Reading the interface of an antibody Fv against a DUF7673 family protein

A proline sits at the start of the target's first helix, where the antibody's heavy and light chains meet around it. The target is a DUF7673 family protein from an unclassified Thioalkalivibrio, possibly a single domain of it. Every structure and binding change described here is a computational prediction, not an observation.

Target sequence: MNPATLEALNQLADAAESPTGQGRHVRLFLLGLFNGQEFPFDLTRLRVIDPDLQVAALRVLAFDMRSGTEIDHWISGGAERLARWVRLEIHSQP

Starting Fv: VH: DVQLQESGPSLVKPSQTLSLTCSVTGDSISSGVWSWIRKFPGNRLEYMGYVYRNGITGYNPSLKSRISITRDTSKNQYYLDLNSVTTEDTATYYCANSYMSYWGQGTLVTVSA VL: DIVLTQSPATLSVTPGNSVSLSCRASQSVLDFLHWYQQKSHESPRLLIKFANQLLSGIPSRFSGSGSGTDFTLSINSVETEDFGMYFCQQDFDDQITFGGGTKLEIK

Co-folded model of the target and the binder:
């Protein structure tokens, strides 16, 4: 992974920790990349996040399309953070 | 503002390990991406690799596992080790921050018998 | 690896005239293309990020354009301080690559 993509991915991961509406949109984006069947992602959520996070999302999508490596490999504390986000969002779904 | 400075030997013999230090002031290396780049004679630039927090690294495949980038956050320094050098590794070596917006002054390393 | 081809290799110009430097990518890099200046005995300096976004403190005579595979750095009314090497760099794919550079020199 190139360093700009790595930084973008971890910027998104850090934003995903926020209890804000933007934080939830970013968290759902990353969960969708990890497990799209359990967490189908509404692309229109990307319209309402900060511009720097929008660019970060594009970098990560481009990497994910090319990579055989799951995103949790490249996120600091990734498996633990993803597991926490799964618990947070699975109980908030219909 | 961020300042970076390379240090290390200017002459290395073939087959030895090239070891450089980047000293950083004005920012903490415990966050962000910290890179090594080299410029060969003839003005060709090559991105070598990086270190990120928690020891995550990424290396240019052309260096074929000869490269190691490490850090010491207590000294706010990070390091380049390039093993088994040849004369083709003669270059000016630069360290740089995230997005390569700040670069060190560069250090010329000559590999010669 | 994405190859960035810069042309011309050398550009001779009289101060006050305008120039354009070309960078062509072997495949699309979207707008993830950046421009650096390196003067003699100095380190590279980032001028333009994302094809057309001028960094703070860079003179407005510099501008960038293009997307995908064809990119241009333009300098309106070249000043003596502008002479040196110019490199394009992409960070779209997994391997960061640089162009071969264009030397801007006094005519």
């Amino acid at each position: 992974m190139n360093p700009a993509t790595l930084e973008a991915l971890n910027q998104l991961a850090d934003a995903a920790e926020s209890p804000t509406g933007q934080g939830r949109h970013v968290r759902l984006f990353l969960l969708g990349l990890f497990n799209g069947q359990e967490f189908p992602f509404d692309l229109t959520r990307l319209r309402v996040i900060d511009p720097d996070l929008q660019v970060a999302a594009l970098r990560v999508l481009a990497f994910d399309m090319r990579s055989g490596t799951e995103i949790d490999h490249w996120i600091s504390g990734g498996a633990e953070r993803l597991a926490r986000w799964v618990r947070l969002e699975i109980h908030s779904q219909p | 503002d961020v300042q970076l400075q390379e240090s290390g030997p200017s002459l290395v013999k073939p087959s030895q390990t090239l070891s450089l230090t980047c000293s950083v002031t004005g920012d903490s290396i415990s966050s962000g991406v910290w890179s090594w780049i080299r410029k060969f004679p003839g003005n060709r630039l090559e991105y070598m690799g990086y270190v990120y927090r928690n020891g995550i690294t990424g290396y240019n495949p052309s260096l074929k596992s000869r490269i190691s980038i490490t850090r010491d956050t207590s000294k706010n320094q990070y390091y380049l080790d390039l093993n088994s050098v040849t004369t083709e590794d003669t270059a000016t070596y630069y360290c740089a921050n995230s997005y390569m917006s700040y670069w060190g002054q560069g250090t010329l390393v000559t590999v010669s018998a | 690896d994405i190859v960035l081809t810069q042309s011309p290799a050398t550009l001779s110009v009289t101060p006050g005239n305008s120039v354009s430097l070309s960078c062509r990518a072997s495949q699309s890099v979207l707008d993830f293309l950046h421009w650096y200046q390196q003067k003699s005995h100095e380190s590279p300096r980032l001028l333009i990020k994302f094809a057309n976004q001028l960094l703070s403190g860079i003179p407005s005579r510099f501008s960038g354009s293009g997307s995908g595979t064809d990119f241009t750095l333009s300098i309106n009314s070249v000043e003596t301080e502008d002479f040196g090497m110019y490199f394009c760099q992409q960070d779209f794919d997994d391997q960061i690559t640089f162009g071969g550079g264009t030397k801007l020199e006094i005519k």

Binder residues carry H: for the heavy chain or L: for the light chain, and target residues have no prefix. Numbering runs sequentially along each chain rather than following an antibody scheme.

The proline is P3. The heavy chain covers it and its helix neighbours L6, E7 and N10, and reaches across to W74 and S76. The light chain meets N2 and a helical face running from V55 through R59 to R66. Each mutant is built on the reference, the best design so far, and compared with it.

Mutant 1. With H:Y50L, predicted binding comes out weaker than for the starting design. In CDR-H2, H:Y50 packs on P3 and L6 and hydrogen bonds to the M1 backbone. Leucine keeps the hydrophobic character but has neither ring nor hydroxyl. The mutant has no reliable pose, so the cost of losing these features is an inference.

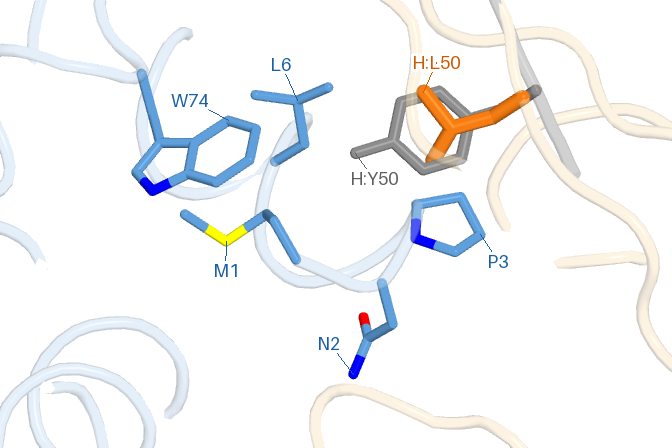
H:Y50L near M1, P3 and L6, with the old side chain in gray, the new one in orange and target residues in blue. In every panel, a dashed line is a polar contact in that particular model; the text goes by what most predictions agree on, which may be fewer bonds.

Mutant 2. With H:G32R in place, the binder plausibly binds better, according to the model. The CDR-H1 glycine only grazes E7, whereas arginine forms a salt bridge with it, the likely source of the gain. Nearby packing on N2, P3 and L6 also grows, although the H:R53 salt bridge to D14 and the L:D91 backbone bond to R59 are lost. This mutant becomes the reference.

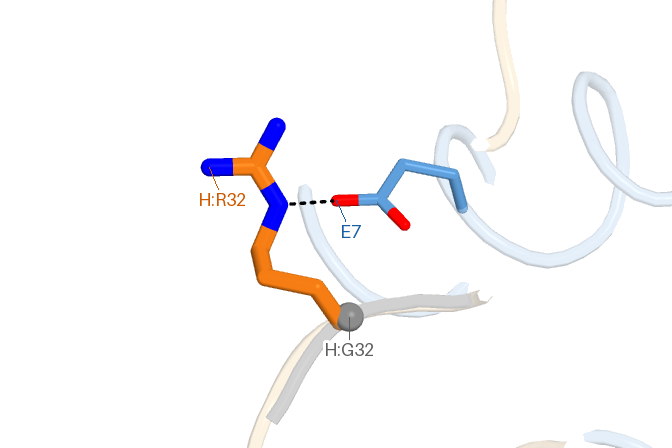
H:G32R beside target E7.

Mutant 3. The H:V33I + H:Y50I + L:F32Y mutant is predicted to engage the target far less strongly than the reference. H:V33 normally rests against P3, L6 and E7, and L:F32 in CDR-L1 against R59 and A62. Both grow slightly while H:Y50 loses its ring and hydroxyl. No dependable pose emerges, and the three effects cannot be separated.

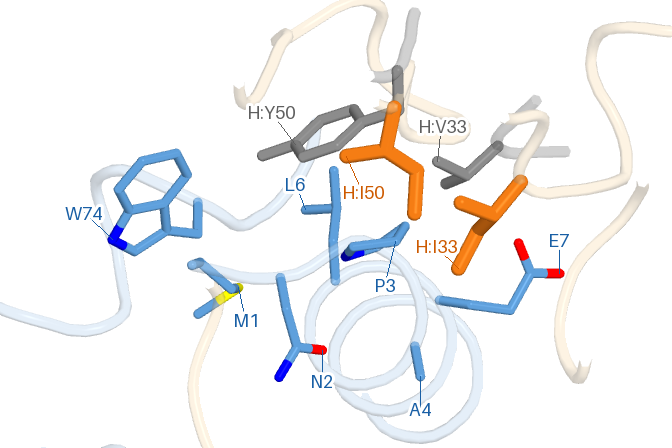
H:V33I and H:Y50I laid onto the earlier design's pose, near M1, P3, L6 and E7.

Mutant 4. H:Y50W renders the binder less potent in predicted binding. Tryptophan packs on M1, P3 and L6 but does not make tyrosine's hydrogen bond to the M1 backbone. Elsewhere, H:V33 packing and the H:S98 hydrogen bond to E7 disappear, as does the H:N54 bond to S76. The larger ring may unsettle its neighbours.

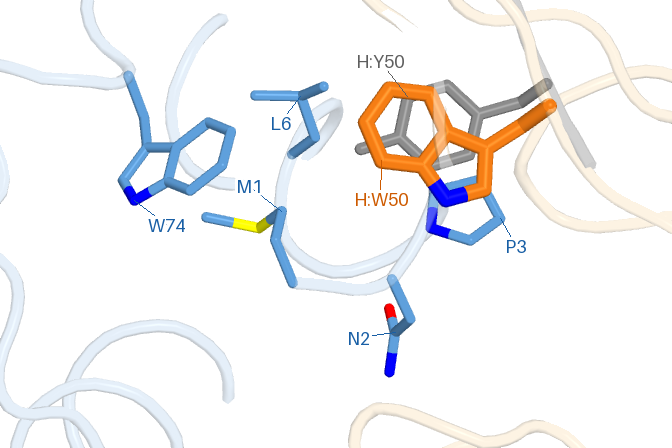
H:Y50W with target M1, P3 and L6.

Mutant 5. Predicted binding after H:Y50N + L:F32I + L:D93Y is greatly reduced. The swaps remove the aromatic rings lying against P3 and R59 and add a bulky one at L:D93 in CDR-L3, whose backbone bonds to N2. The model cannot place this mutant with confidence, and no single swap can be blamed.

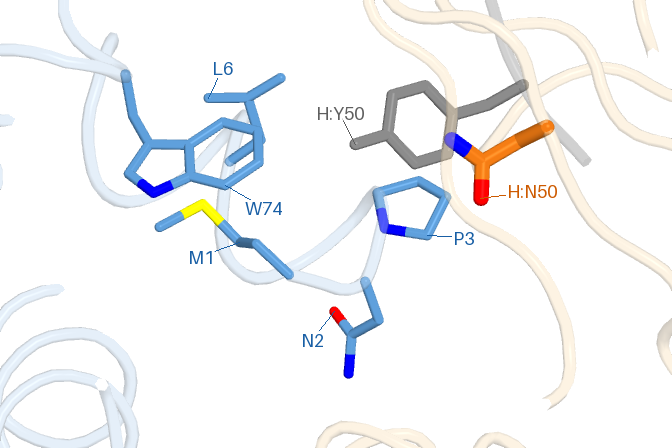
H:Y50N with target M1, N2, P3 and L6.

Mutant 6. With L:F32E, computed binding comes out far weaker than for the reference. An acid beside R59 looks attractive on paper, but phenylalanine offers a flat, nonpolar surface to R59 and A62 that glutamate cannot supply. The pose becomes uncertain, which suggests that packing matters more here than an added opposite charge.

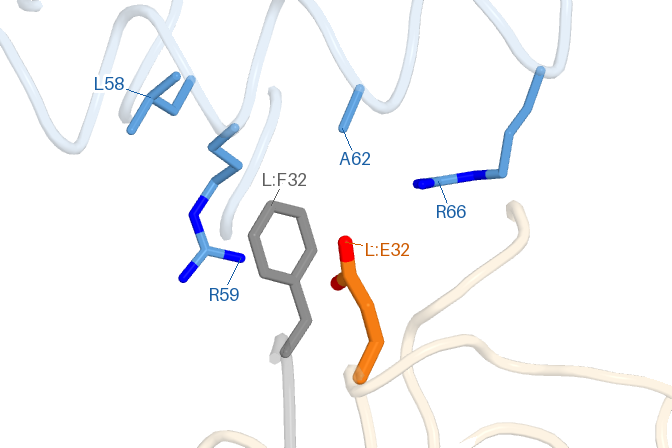
L:F32E near target L58, R59, A62 and R66.

Mutant 7. With H:Y52W + H:Y99N + L:F32L in place, the binder is expected to bind much worse. Three aromatic contacts change together: H:Y52 on L6 and N10, H:Y99 of CDR-H3 on A4 and E7, and L:F32 on R59 and A62. One ring grows and two vanish. Without a trustworthy pose, crowding and lost packing both remain possible causes.

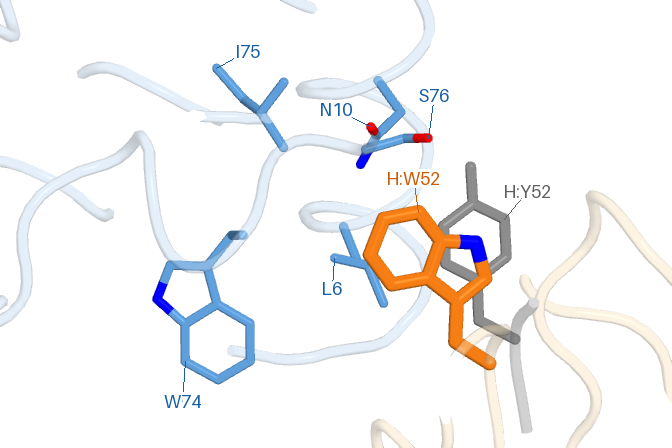
H:Y52W near target L6, N10, W74 and S76.

Mutant 8. The H:Y50F + L:D91L mutant engages the target far less strongly in the model, with no settled pose. Phenylalanine lacks the hydroxyl that reaches the M1 backbone, and leucine cannot form the salt bridge that L:D91 in CDR-L3 makes with R59. Each swap removes a polar anchor, and either or both could account for the drop.

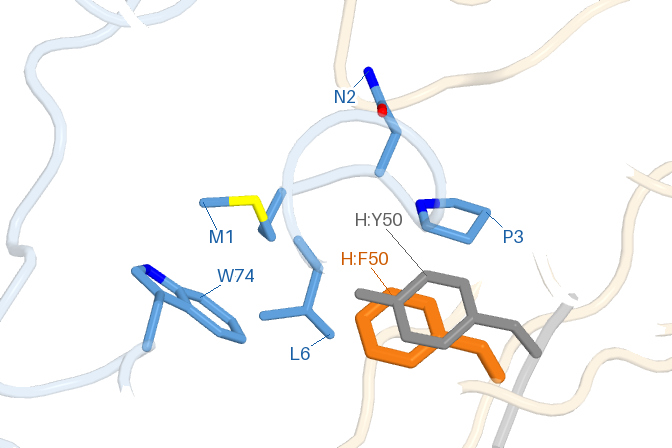
H:Y50F with target M1, P3 and L6.

Mutant 9. H:Y52H + H:S98F + L:I96Q renders the binder much less potent in predicted binding. Histidine offers L6 a smaller, more polar ring. Phenylalanine replaces a compact CDR-H3 serine that touches P3 and hydrogen bonds to E7, while glutamine brings polarity to the CDR-L3 isoleucine's place against N2 and P3. Any of these might fit poorly, and the pose is too uncertain to say which.

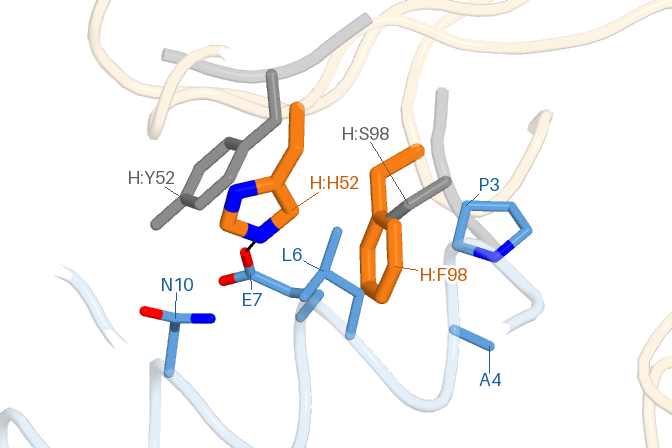
H:Y52H and H:S98F near target P3, L6, E7 and N10.

Mutant 10. Modelled binding after H:N54K + L:F32R + L:F92L is sharply reduced. In the reference, H:N54 hydrogen bonds to S76, and L:F92 packs on R66 and bonds to it through its backbone. Arginine at L:32 would put a positive charge beside R59, so repulsion is plausible. With three swaps and no reliable pose, that remains a guess.

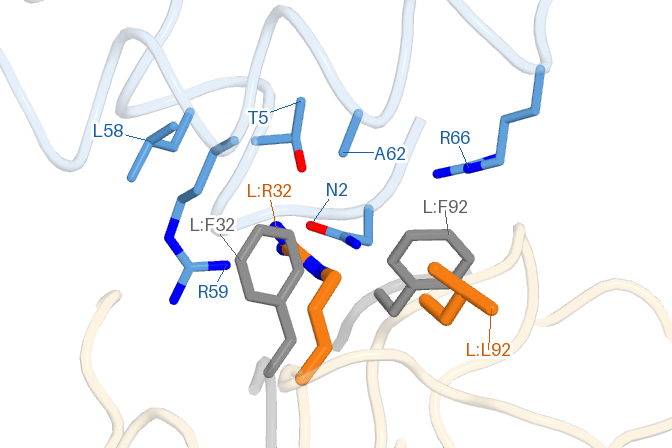
L:F32R and L:F92L laid onto the earlier design's pose, near R59, A62 and R66.

Mutant 11. With H:Y52F + H:N54D + L:I96V, predicted binding comes out far stronger than for the reference. H:F52 still packs on L6 and N10, so that contact needs no hydroxyl. H:D54 keeps the bond to S76 and adds one to the G77 backbone, as suits a carboxylate beside a loop's exposed amide groups. L:V96 stays on P3 but, like H:Y50, loses touch with N2. The H:R53 salt bridge to D14 returns. The extra polar contacts may explain the gain, though no swap is tested alone. All three enter the reference.

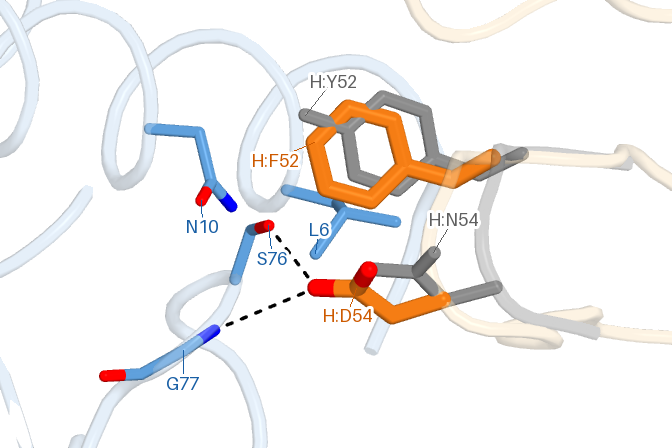
H:Y52F and H:N54D with target L6, N10, S76 and G77.

Mutant 12. With H:Y50N + L:F32R + L:D93N in place, the binder is expected to bind far worse, and its pose is unresolved. The change at L:D93, a backbone partner of N2, is chemically mild. The other two remove the tyrosine bonded to M1 and exchange the ring on R59 for a like charge. They are the likelier causes, though neither is isolated.

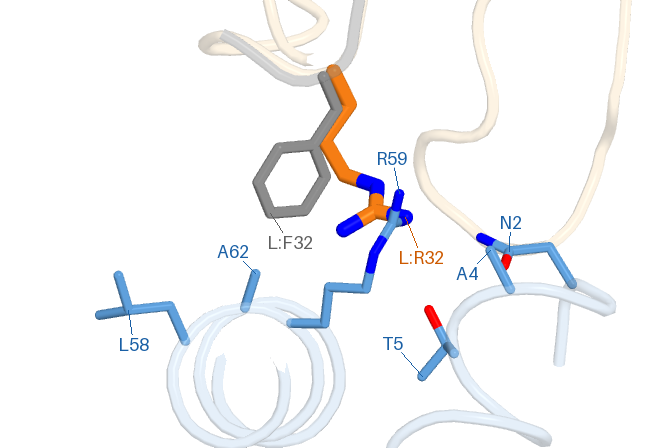
L:F32R laid onto the earlier design's pose, near L58, R59 and A62.

Mutant 13. The L:D93G mutant is predicted to engage the target about as strongly as the reference. The hydrogen bond to N2 comes from the binder's backbone, so glycine makes it too, and L:D91 picks up some packing on A4. The aspartate side chain appears dispensable. With no clear gain, the reference stays unchanged.

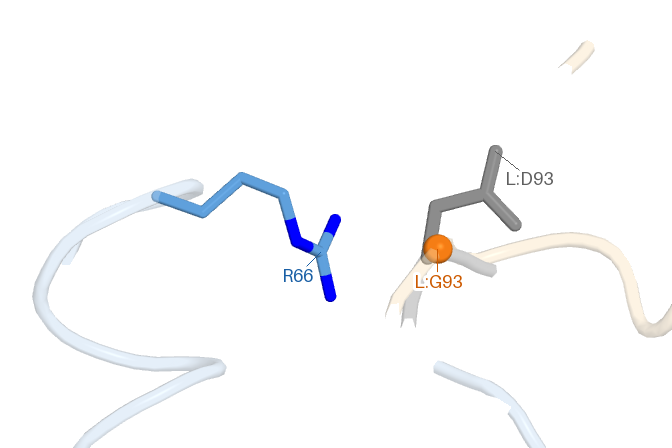
L:D93G with target R66.

Mutant 14. L:F32Y + L:F92L renders the binder more potent in predicted binding. L:Y32 preserves the packing on R59 and A62 and adds hydrogen bonds to the backbone of L58 and R59. L:L92 gives up the R66 contacts and packs on A62. Meanwhile, the L:S28 backbone bonds to R66 and the L:D91 backbone regains R59. Keeping the ring while adding a hydroxyl plausibly helps, but the credit belongs to the pair, which joins the reference. Both swaps appeared separately in mutants 3 and 10, so a poor combination need not rule out its members.

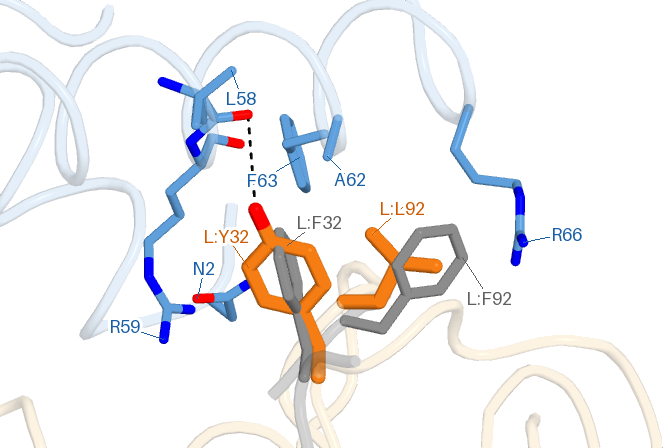
L:F32Y and L:F92L with target L58, R59, A62 and R66.

Mutant 15. Predicted binding after H:S98A + L:H34E + L:D94Q is essentially unchanged. H:A98 still packs on P3 and E7 without serine's hydrogen bond. L:H34 only brushes R59, and glutamate there finds no lasting contact. L:Q94 trades a bond to the M1 backbone for packing on F63. L:D91 gains contact with A4, while L:F50 loses R59. These changes may be minor or may cancel, and the reference stands.

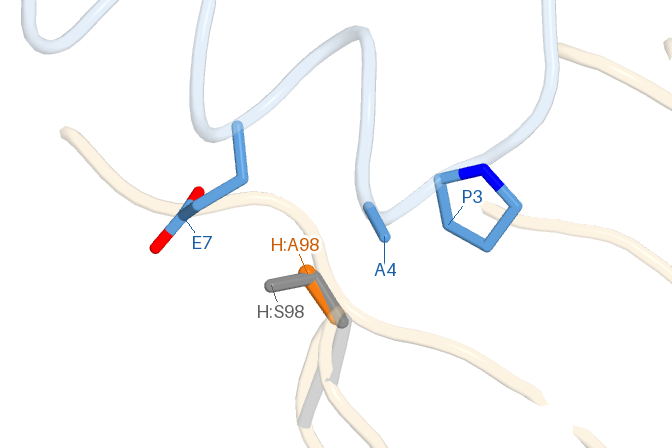
H:S98A with target P3, A4 and E7.

Mutant 16. With L:D91Y, computed binding comes out far weaker than for the reference. L:D91 links two parts of the site, bonding through its backbone to N2 and R59 and forming a salt bridge with R59. Tyrosine removes the charge and adds bulk. No convincing pose results, and either change could be responsible.

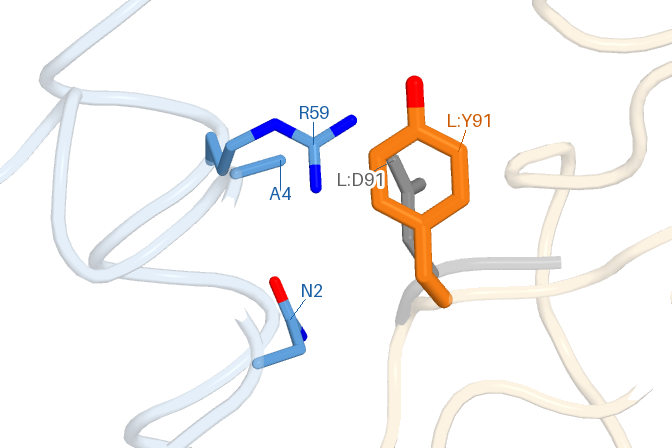
L:D91Y near target N2, A4 and R59.

Mutant 17. With L:D91I in place, the model expects much worse binding. Isoleucine keeps both backbone bonds and packs on N2, P3 and A4, and L:Q27 gains a hydrogen bond to R66. However, the R59 salt bridge is gone, along with L:F50 packing on R59 and the H:D54 bond to G77. Leucine, tyrosine and isoleucine at L:91 all lack the charge, making it the likeliest common explanation. Extra packing does not appear to compensate.

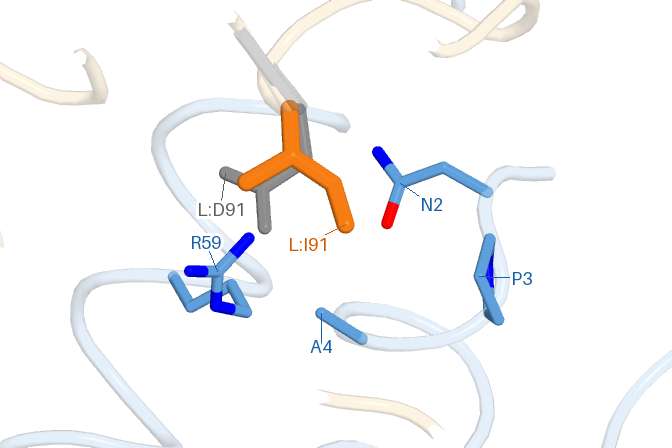
L:D91I with target N2, P3, A4 and R59.

Mutant 18. The H:Y50V + L:D93K mutant is predicted to engage the target far less strongly and has no secure pose. Valine is too short to reproduce tyrosine's reach to M1 and offers less surface to P3 and L6. Lysine reverses the charge at L:93, whose contact with N2 is through the backbone. The drop fits the other H:Y50 replacements, but lysine may contribute.

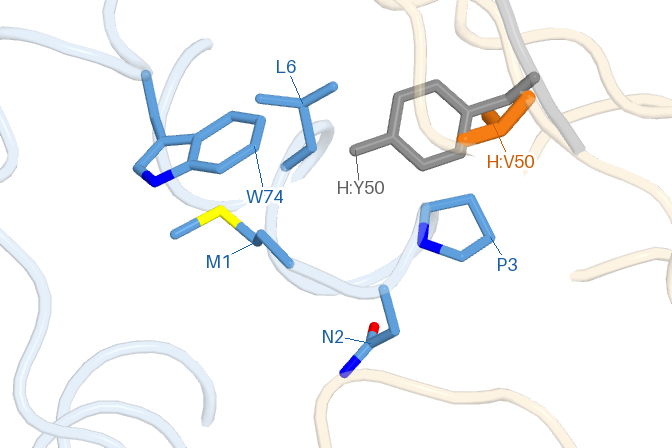
H:Y50V laid onto the earlier design's pose, near M1, P3 and L6.

The best design overall is mutant 14, carrying H:G32R + H:Y52F + H:N54D + L:F32Y + L:F92L + L:I96V. It is predicted to bind far better than the starting Fv, and its interface is modelled with confidence.

Final Fv: VH: DVQLQESGPSLVKPSQTLSLTCSVTGDSISSRVWSWIRKFPGNRLEYMGYVFRDGITGYNPSLKSRISITRDTSKNQYYLDLNSVTTEDTATYYCANSYMSYWGQGTLVTVSA VL: DIVLTQSPATLSVTPGNSVSLSCRASQSVLDYLHWYQQKSHESPRLLIKFANQLLSGIPSRFSGSGSGTDFTLSINSVETEDFGMYFCQQDLDDQVTFGGGTKLEIK

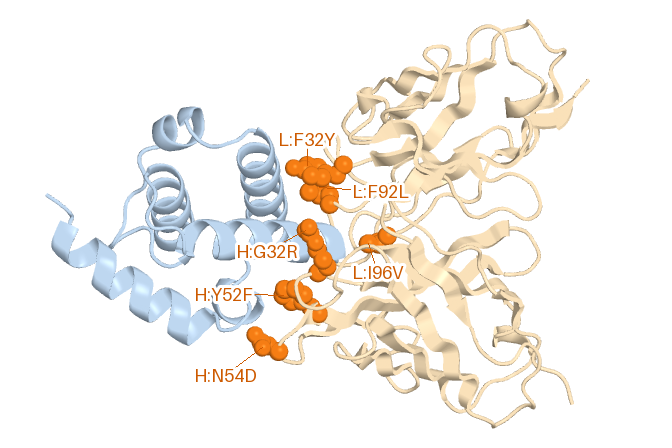
The final complex, with the target in pale blue, the binder in pale orange and side chains that differ from the start as orange spheres.

For this target, the predictions favor a close, largely nonpolar fit around P3 and L6, flanked by matched charges. H:V33, H:Y47, H:Y50 and L:V96 surround the proline, with H:F52 on L6 and N10 and H:Y99 on A4 and E7. Tyrosine is preferred at H:50, apparently because it both packs and bonds to the M1 backbone. Every mutant that replaces it fares worse.

The favored charge pairs are arginine at H:32 facing E7 and aspartate at L:91 facing R59, each supported by single swaps. R59 also favors an aromatic neighbour at L:32, with tyrosine able to reach the target's backbone. That tyrosine, leucine at L:92 and aspartate at H:54 beside S76 and G77 are supported as parts of combinations. The side chain at L:93 can be removed at little predicted cost.

The predictions argue against replacing H:Y50, trading the L:D91 charge for hydrophobic bulk, or giving up the ring at L:32, even for a charge that seems to complement R59.